# Reshaping a minibinder against a putative Se/S carrier protein

Our target was the putative Se/S carrier protein-like domain-containing protein from Eubacteriales, or possibly one domain of it: MSSSIYVITFNSTHHAIRFEKILKELNFVITTIPTPREISSSCGLSIKFEEKAFEDIKFNIKKFDIEYYGIFKVTKLNNGKKEILKLS

Our starting design was an 82-residue minibinder: SDEELEQLAEWVLIFMEMFGKDSEEMVREVEEAVRRNDLDRLVEVMRRYMGEEEAEYYVNLVREAMRVYRELEEEAREAAAQ

The predicted pose of the binder on its target:
Amino acid sequence: MSSSIYVITFNSTHHAIRFEKILKELNFVITTIPTPREISSSCGLSIKFEEKAFEDIKFNIKKFDIEYYGIFKVTKLNNGKKEILKLS
Amino acid sequence: SDEELEQLAEWVLIFMEMFGKDSEEMVREVEEAVRRNDLDRLVEVMRRYMGEEEAEYYVNLVREAMRVYRELEEEAREAAAQ
């Protein structure tokens, strides 16, 4: 079975870490990770989050006027390749 | 630092699992470096399993992240003092 992760990517490390703090204070289950190199963002940090939190994440991006690059679903395929789907 | 070492180890393990390079030997070597509190050892493991370029990128990234974490902590402390 293929596996997928969901990530929010950013244009600066400051934006990434600032949103990480907000989400942790709101008790989201998140992990800050290096941005998958296949994604062309200017910041190497991303926030990994659970699929079920997607709508709440989008709500908080708007609520706090968060500057971000994109939200992506990254799937590792059985042939070793990665599928990148931009969700927002 | 201990925080830098632990963060880097976590990222390496997540990367290897997510992108197809996880092995029991690699995990044991990463955990041994953490147990010894030995950053140089961890970086050598990273070079071997992910290559020098990617290992250097991760090391630089964790250092930048630690700088920003400290900067934002100082900003919060300064704001609370006013």

Let's begin with the site. On one side, a helical face of the target presented Thr13, His14, Ile17 and Glu20. In the middle, a strand running from Thr31 to Pro34 lay near Gly44 and Leu45 and led into a loop bearing Pro36, Arg37 and Glu38. Further strands contributed Ile5, Val74 and Lys82. The binder met the strands mainly with helix 1, while helix 4 reached from the loop to the helical face.

All the structures and binding outcomes here came from computation, and none was measured. Each mutant was built from, and compared with, the best design so far, which we'll call the template.

## 1. Phe15Tyr + Tyr69Arg

Phe15Tyr + Tyr69Arg was predicted to be advantageous, and this mutant became the template. On binder helix 4, Tyr69 had rested against target Ile17 and hydrogen-bonded to target Glu20. Arginine kept the Ile17 contact and made a salt bridge with Glu20, a plausible source of the gain. Position 15, on helix 1, had no steady target contact before or after, though we can't exclude a contribution from it.

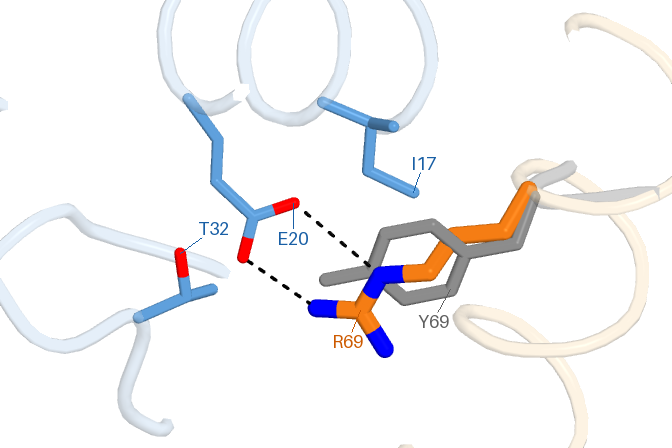
Tyr69Arg, with the old side chain in gray, the new one in orange, and target Ile17, Glu20 and Thr32 in blue. The close-ups each come from a single predicted structure, whose polar contacts are dashed; the discussion ignores those that don't recur across predictions.

## 2. Glu10Phe + Ala65Gly

With Glu10Phe + Ala65Gly, the design was expected to be a weaker binder. The contacts didn't explain why: either residue at position 10 lay against target Thr31, and either at 65 only grazed target Thr13, Ile17 and Leu45. Glycine's flexibility may have destabilized helix 4.

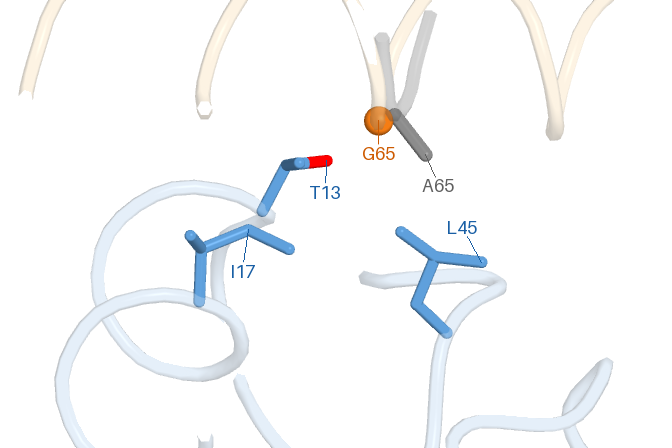
Ala65Gly beside target Thr13, Ile17 and Leu45.

## 3. Glu64Lys + Glu75Ala

Glu64Lys + Glu75Ala, both on helix 4, was predicted to be damaging. Lysine stayed against target Thr13 but lost the hydrogen bond that glutamate had made. Alanine gave up a faint contact with target Arg18, and binder Leu72 also parted from that arginine. Either replacement could have been responsible.

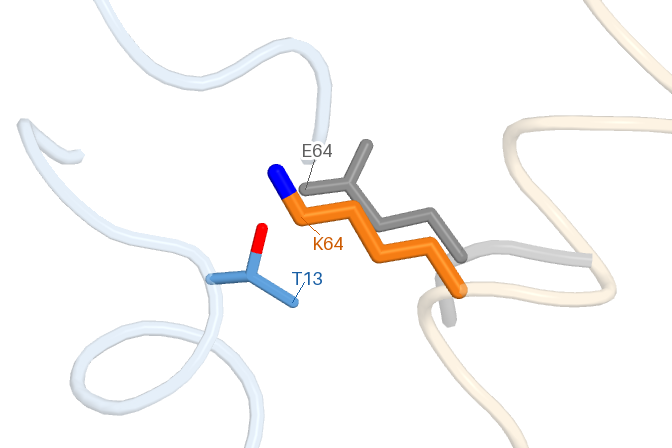
Glu64Lys with target Thr13.

## 4. Phe19Met + Arg69Glu

A much weaker binder was expected from Phe19Met + Arg69Glu. Reversing the charge at 69 removed the salt bridge to target Glu20 and most of the contact with target Ile17, and probably set two acids against each other. On helix 1, Phe19 had leaned on target Lys82, whereas methionine merely brushed target Lys82 and Glu38.

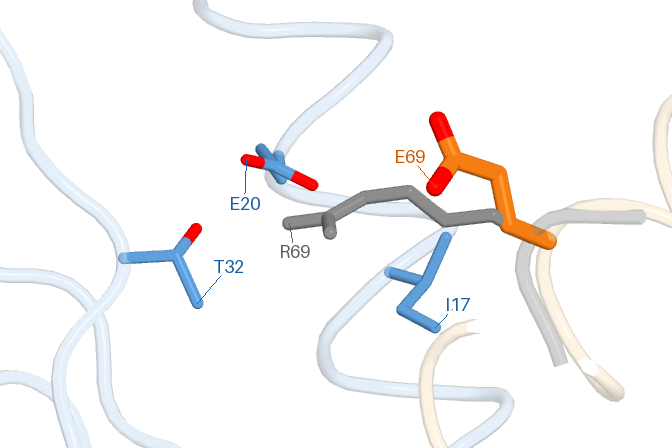
Arg69Glu near target Ile17, Glu20 and Thr32.

## 5. Val68Thr + Glu75Trp

The helix 4 replacements Val68Thr + Glu75Trp were predicted to be damaging. Threonine, similar in shape to valine, kept the contacts with target Thr13, His14 and Ile17, but its hydroxyl may have been costly to bury. Tryptophan traded a marginal contact with target Arg18 for one with His14, and binder Leu72 again lost touch with target Arg18.

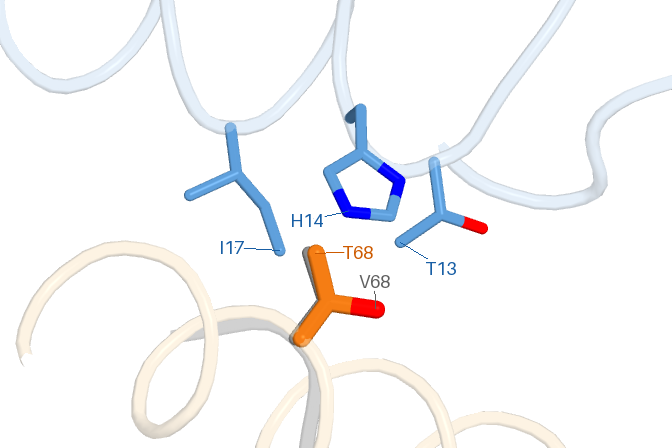
Val68Thr facing target Thr13, His14 and Ile17.

## 6. Glu17Val + Arg69His

The Glu17Val + Arg69His mutant was expected to be a weaker binder. Histidine still met target Ile17, but offered target Glu20 a hydrogen bond in place of the salt bridge. Since histidine is mostly uncharged, this suggested that the positive charge mattered. Meanwhile, Val17 on helix 1 lost a slight contact with target Lys76.

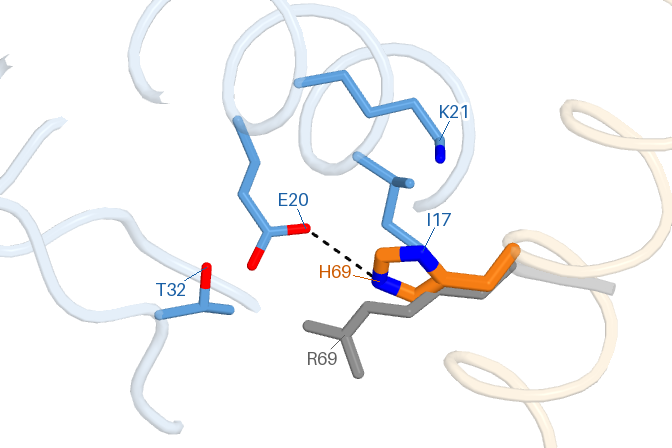
Arg69His among target Ile17, Glu20, Lys21 and Thr32.

## 7. Glu10Arg + Tyr58Ile

Glu10Arg + Tyr58Ile was predicted to be tolerated, with no clear gain, so the template stayed. Arg10 let go of target Thr31, while isoleucine on helix 4 covered target Pro34 as tyrosine had. Binder Tyr15 and Phe19 picked up contacts on the target's strands, perhaps offsetting the loss.

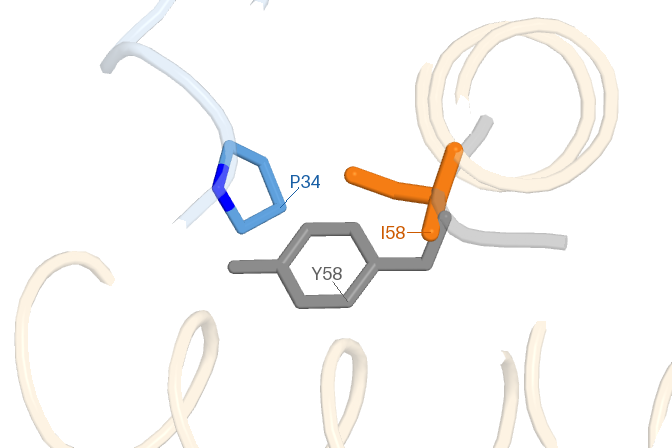
Tyr58Ile next to target Pro34.

## 8. Trp11Phe + Glu54Leu

Trp11Phe + Glu54Leu was expected to give a stronger binder, and both replacements entered the template. On helix 1, Trp11 had hydrogen-bonded to the backbone of target Thr32. Phenylalanine couldn't do that, but it nestled against target Thr32, Ile33, Pro34 and Leu45, and binder Gln7 now bonded to the Thr32 backbone. On helix 4, Leu54 gave up a salt bridge to target Arg37 and found no steady partner. The smaller ring may have fitted better, or leucine may have steadied its helix.

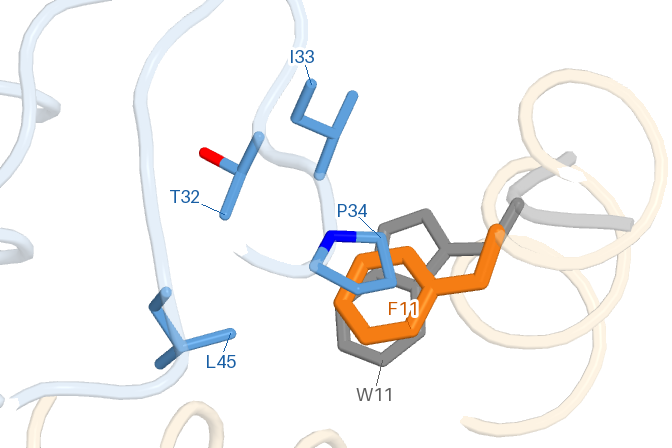
Trp11Phe with target Thr32, Ile33, Pro34 and Leu45.

## 9. Glu64Ser + Arg69Glu

Against the new template, Glu64Ser + Arg69Glu was predicted to be severely damaging. The short serine lost the hydrogen bond to target Thr13 and hardly reached it. Glu69 again forfeited the bridge to target Glu20, and a new salt bridge from binder Glu73 to target Lys21 apparently couldn't compensate.

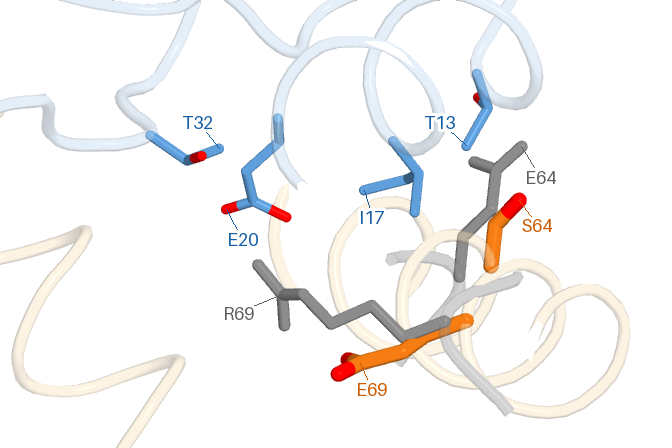
Glu64Ser + Arg69Glu with target Thr13, Ile17, Glu20 and Thr32.

## 10. Phe11Tyr + Leu61Ile

The mutant carrying Phe11Tyr + Leu61Ile was expected to be a far weaker binder. Tyr11 lost touch with target Ile33 and Leu45, and Ile61, on helix 4, with target Pro34. Binder Gln7's hydrogen bond went too. An added hydroxyl or a branch nearer the backbone may have disturbed the fit on this largely nonpolar patch.

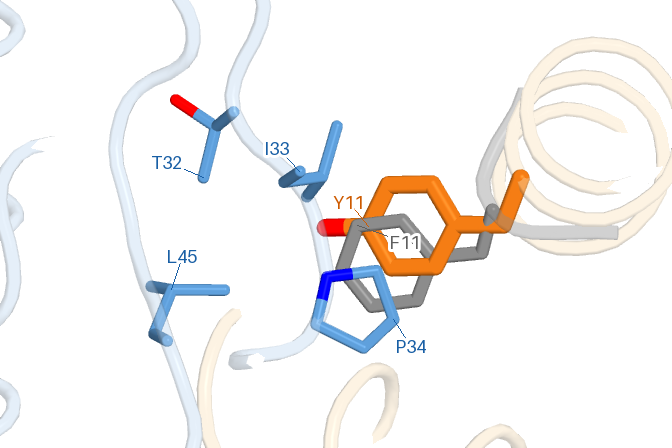
Phe11Tyr beside target Thr32, Ile33, Pro34 and Leu45.

## 11. Glu64Ser + Ala65Phe

Glu64Ser + Ala65Phe was predicted to be highly damaging. Serine again dropped the bond to target Thr13. Phe65 engaged target Ile17, Thr32 and Leu45 more fully than alanine had, yet binder Gln7, Glu10 and Ile14 lost their respective contacts with target Thr32, Thr31 and Lys48. The ring may have crowded helix 1, although the same losses appeared in mutants 9 and 10.

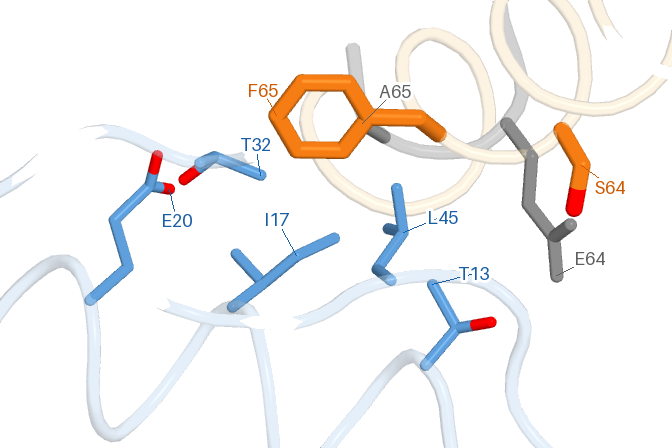
Glu64Ser + Ala65Phe among target Thr13, Ile17, Glu20, Thr32 and Leu45.

## 12. Leu61Phe + Val68Leu

With Leu61Phe + Val68Leu, a much weaker binder was expected. Phe61 kept target Gly44 and Leu45 but exchanged Pro34 for Cys43. Leu68 retained only target Thr13, losing His14 and Ile17. Both side chains had grown, so helix 4 may have had too little room to settle.

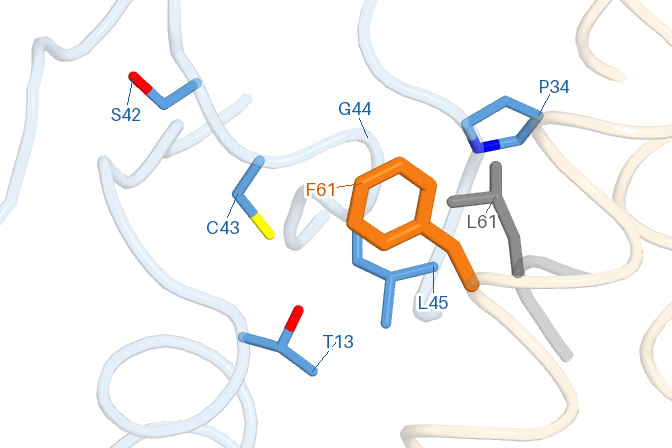
Leu61Phe near target Pro34, Cys43, Gly44 and Leu45.

## 13. Glu64Tyr + Glu71Gly

The pair Glu64Tyr + Glu71Gly was predicted to be strongly damaging. Tyrosine lay against target Thr13 without hydrogen-bonding to it, and glycine removed a glancing contact with target His14. These modest changes hardly accounted for so large an effect, and glycine may also have loosened helix 4.

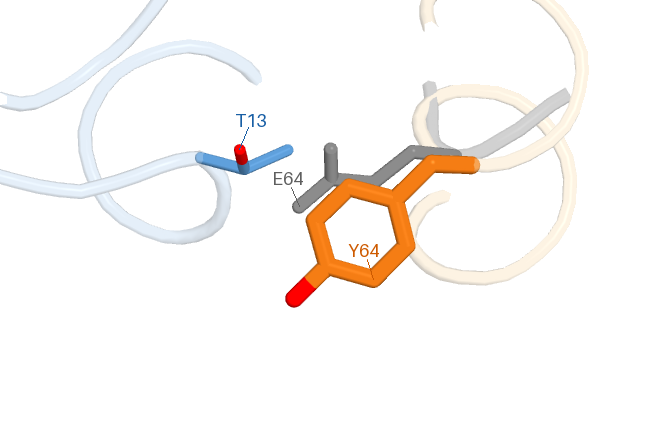
Glu64Tyr beside target Thr13.

## 14. Met18Thr + Arg69Tyr

Met18Thr + Arg69Tyr was expected to make a weaker binder. On helix 1, methionine had reached target Ser3 and Ile5, while the shorter threonine only skimmed Ile5 and Ile33. Tyr69 touched target Ile17 and Lys21 but lacked the bridge to Glu20. The binder also shifted on the target, making the cause harder to place.

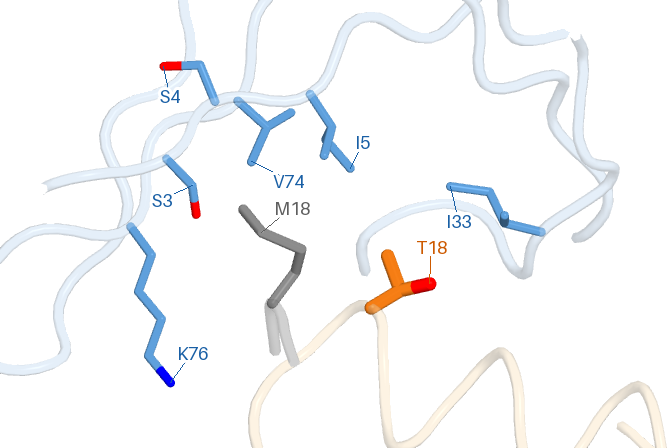
Met18Thr with target Ser3, Ile5, Ile33, Val74 and Lys76.

## 15. Leu61Asn + Leu72Arg

Together, Leu61Asn + Leu72Arg were predicted to be very damaging. The small, polar asparagine kept target Gly44 but lost Pro34 and Leu45. Farther along helix 4, Arg72 preserved leucine's contacts with target Ile17 and Arg18, while bringing a possibly repulsive positive charge near the latter. New contacts with target Arg37 didn't rescue the mutant.

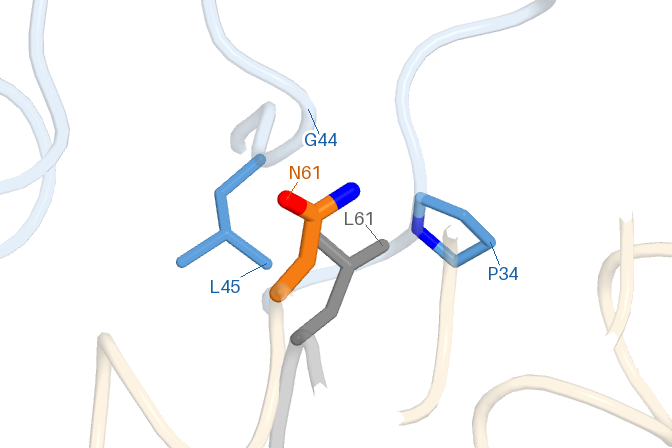
Leu61Asn facing target Pro34, Gly44 and Leu45.

## 16. Glu64Arg + Glu71Leu

The Glu64Arg + Glu71Leu mutant was expected to be a far weaker binder. Arginine touched target Thr13 without the hydrogen bond, and leucine lost the light contact with target His14. As in mutant 13, both acids were gone, hinting that negative charge suited this stretch of helix 4.

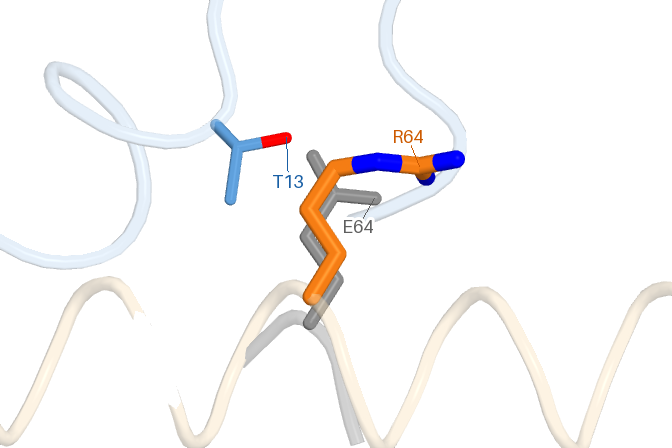
Glu64Arg next to target Thr13.

## 17. Gln7Glu + Phe11Leu

On helix 1, Gln7Glu + Phe11Leu was predicted to be tolerated, and the template was retained. Glu7 lost the hydrogen bond to the target's Thr32 backbone, but Leu11 still covered target Ile33, Pro34 and Leu45, with binder Ile14 and Tyr15 joining it on Pro34. Apparently neither that bond nor an aromatic ring at 11 was essential.

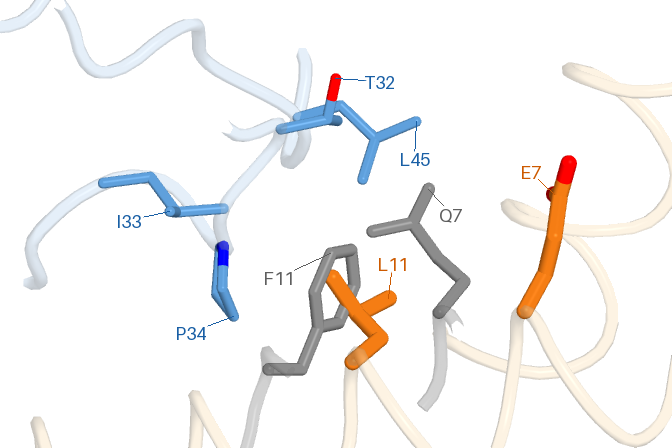
Gln7Glu + Phe11Leu with target Thr32, Ile33, Pro34 and Leu45.

## 18. Phe11Trp + Glu64Leu

Phe11Trp + Glu64Leu was expected to bind about as well as the template and wasn't carried forward. Tryptophan regained its bond to the target's Thr32 backbone as binder Gln7 lost its own. Leu64 scarcely reached target Thr13, so the hydrogen bond there was either dispensable or offset by the tryptophan.

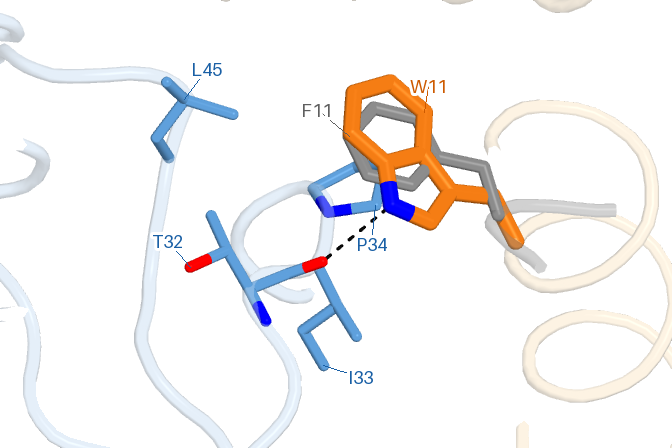
Phe11Trp near target Thr32, Ile33, Pro34 and Leu45.

## 19. Leu61Gln + Leu72Glu

Leu61Gln + Leu72Glu was predicted to be advantageous and became the template. Both positions actually lost contact: Gln61 kept only target Pro34, and Glu72 merely grazed target His14 and Ile17. Elsewhere, however, binder Tyr15 settled against target Pro36 and Glu38 and hydrogen-bonded to the latter. That hold on the loop may have helped, as may an acid in the neighborhood of target Arg18, but neither replacement was tested alone.

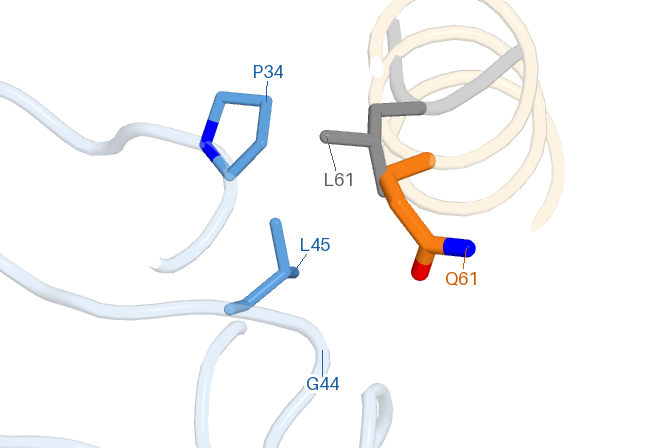
Leu61Gln beside target Pro34, Gly44 and Leu45.

## The final design and what the target wanted

The best design overall was mutant 19: SDEELEQLAEFVLIYMEMFGKDSEEMVREVEEAVRRNDLDRLVEVMRRYMGEELAEYYVNQVREAMRVRREEEEEAREAAAQ

It carried Trp11Phe + Phe15Tyr + Glu54Leu + Leu61Gln + Tyr69Arg + Leu72Glu. Its interface was predicted with confidence, and it was expected to be a far stronger binder than the starting design.

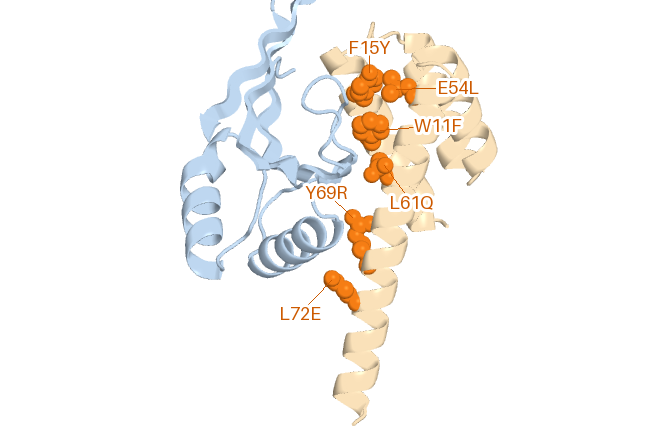
The final complex, with the target in pale blue, the binder in pale orange and the side chains that differ from the start as orange spheres.

So what should we take away? Replacements always came in pairs, so these lessons are inferences. On binder helix 1, the predictions favored a hydrophobic residue at 11 over target Ile33 and Pro34, where phenylalanine, leucine and tryptophan all served. In the final design, binder Tyr15 and Phe19 held the target's loop at Pro36 and Glu38, while the long Met18 side chain reached target Ile5 and Val74.

On helix 4, the most consistent predicted preference was for arginine at 69, lying along target Ile17 and pairing with Glu20. The predictions also favored compact residues, alanine at 65 by target Leu45 and valine at 68 against the helical face, along with acids at 64 and 71, although leucine at 64 was tolerated alongside Trp11. Binder Tyr58 and Gln61 helped cover target Pro34, with glutamine favored in the company of Glu72.

Above all, the predictions argued against an acid at binder position 69. With less certainty, they also disfavored tyrosine at 11, extra bulk at 65 or 68, isoleucine, phenylalanine or asparagine at 61, positive charge at 64 or 72, and glycine within helix 4.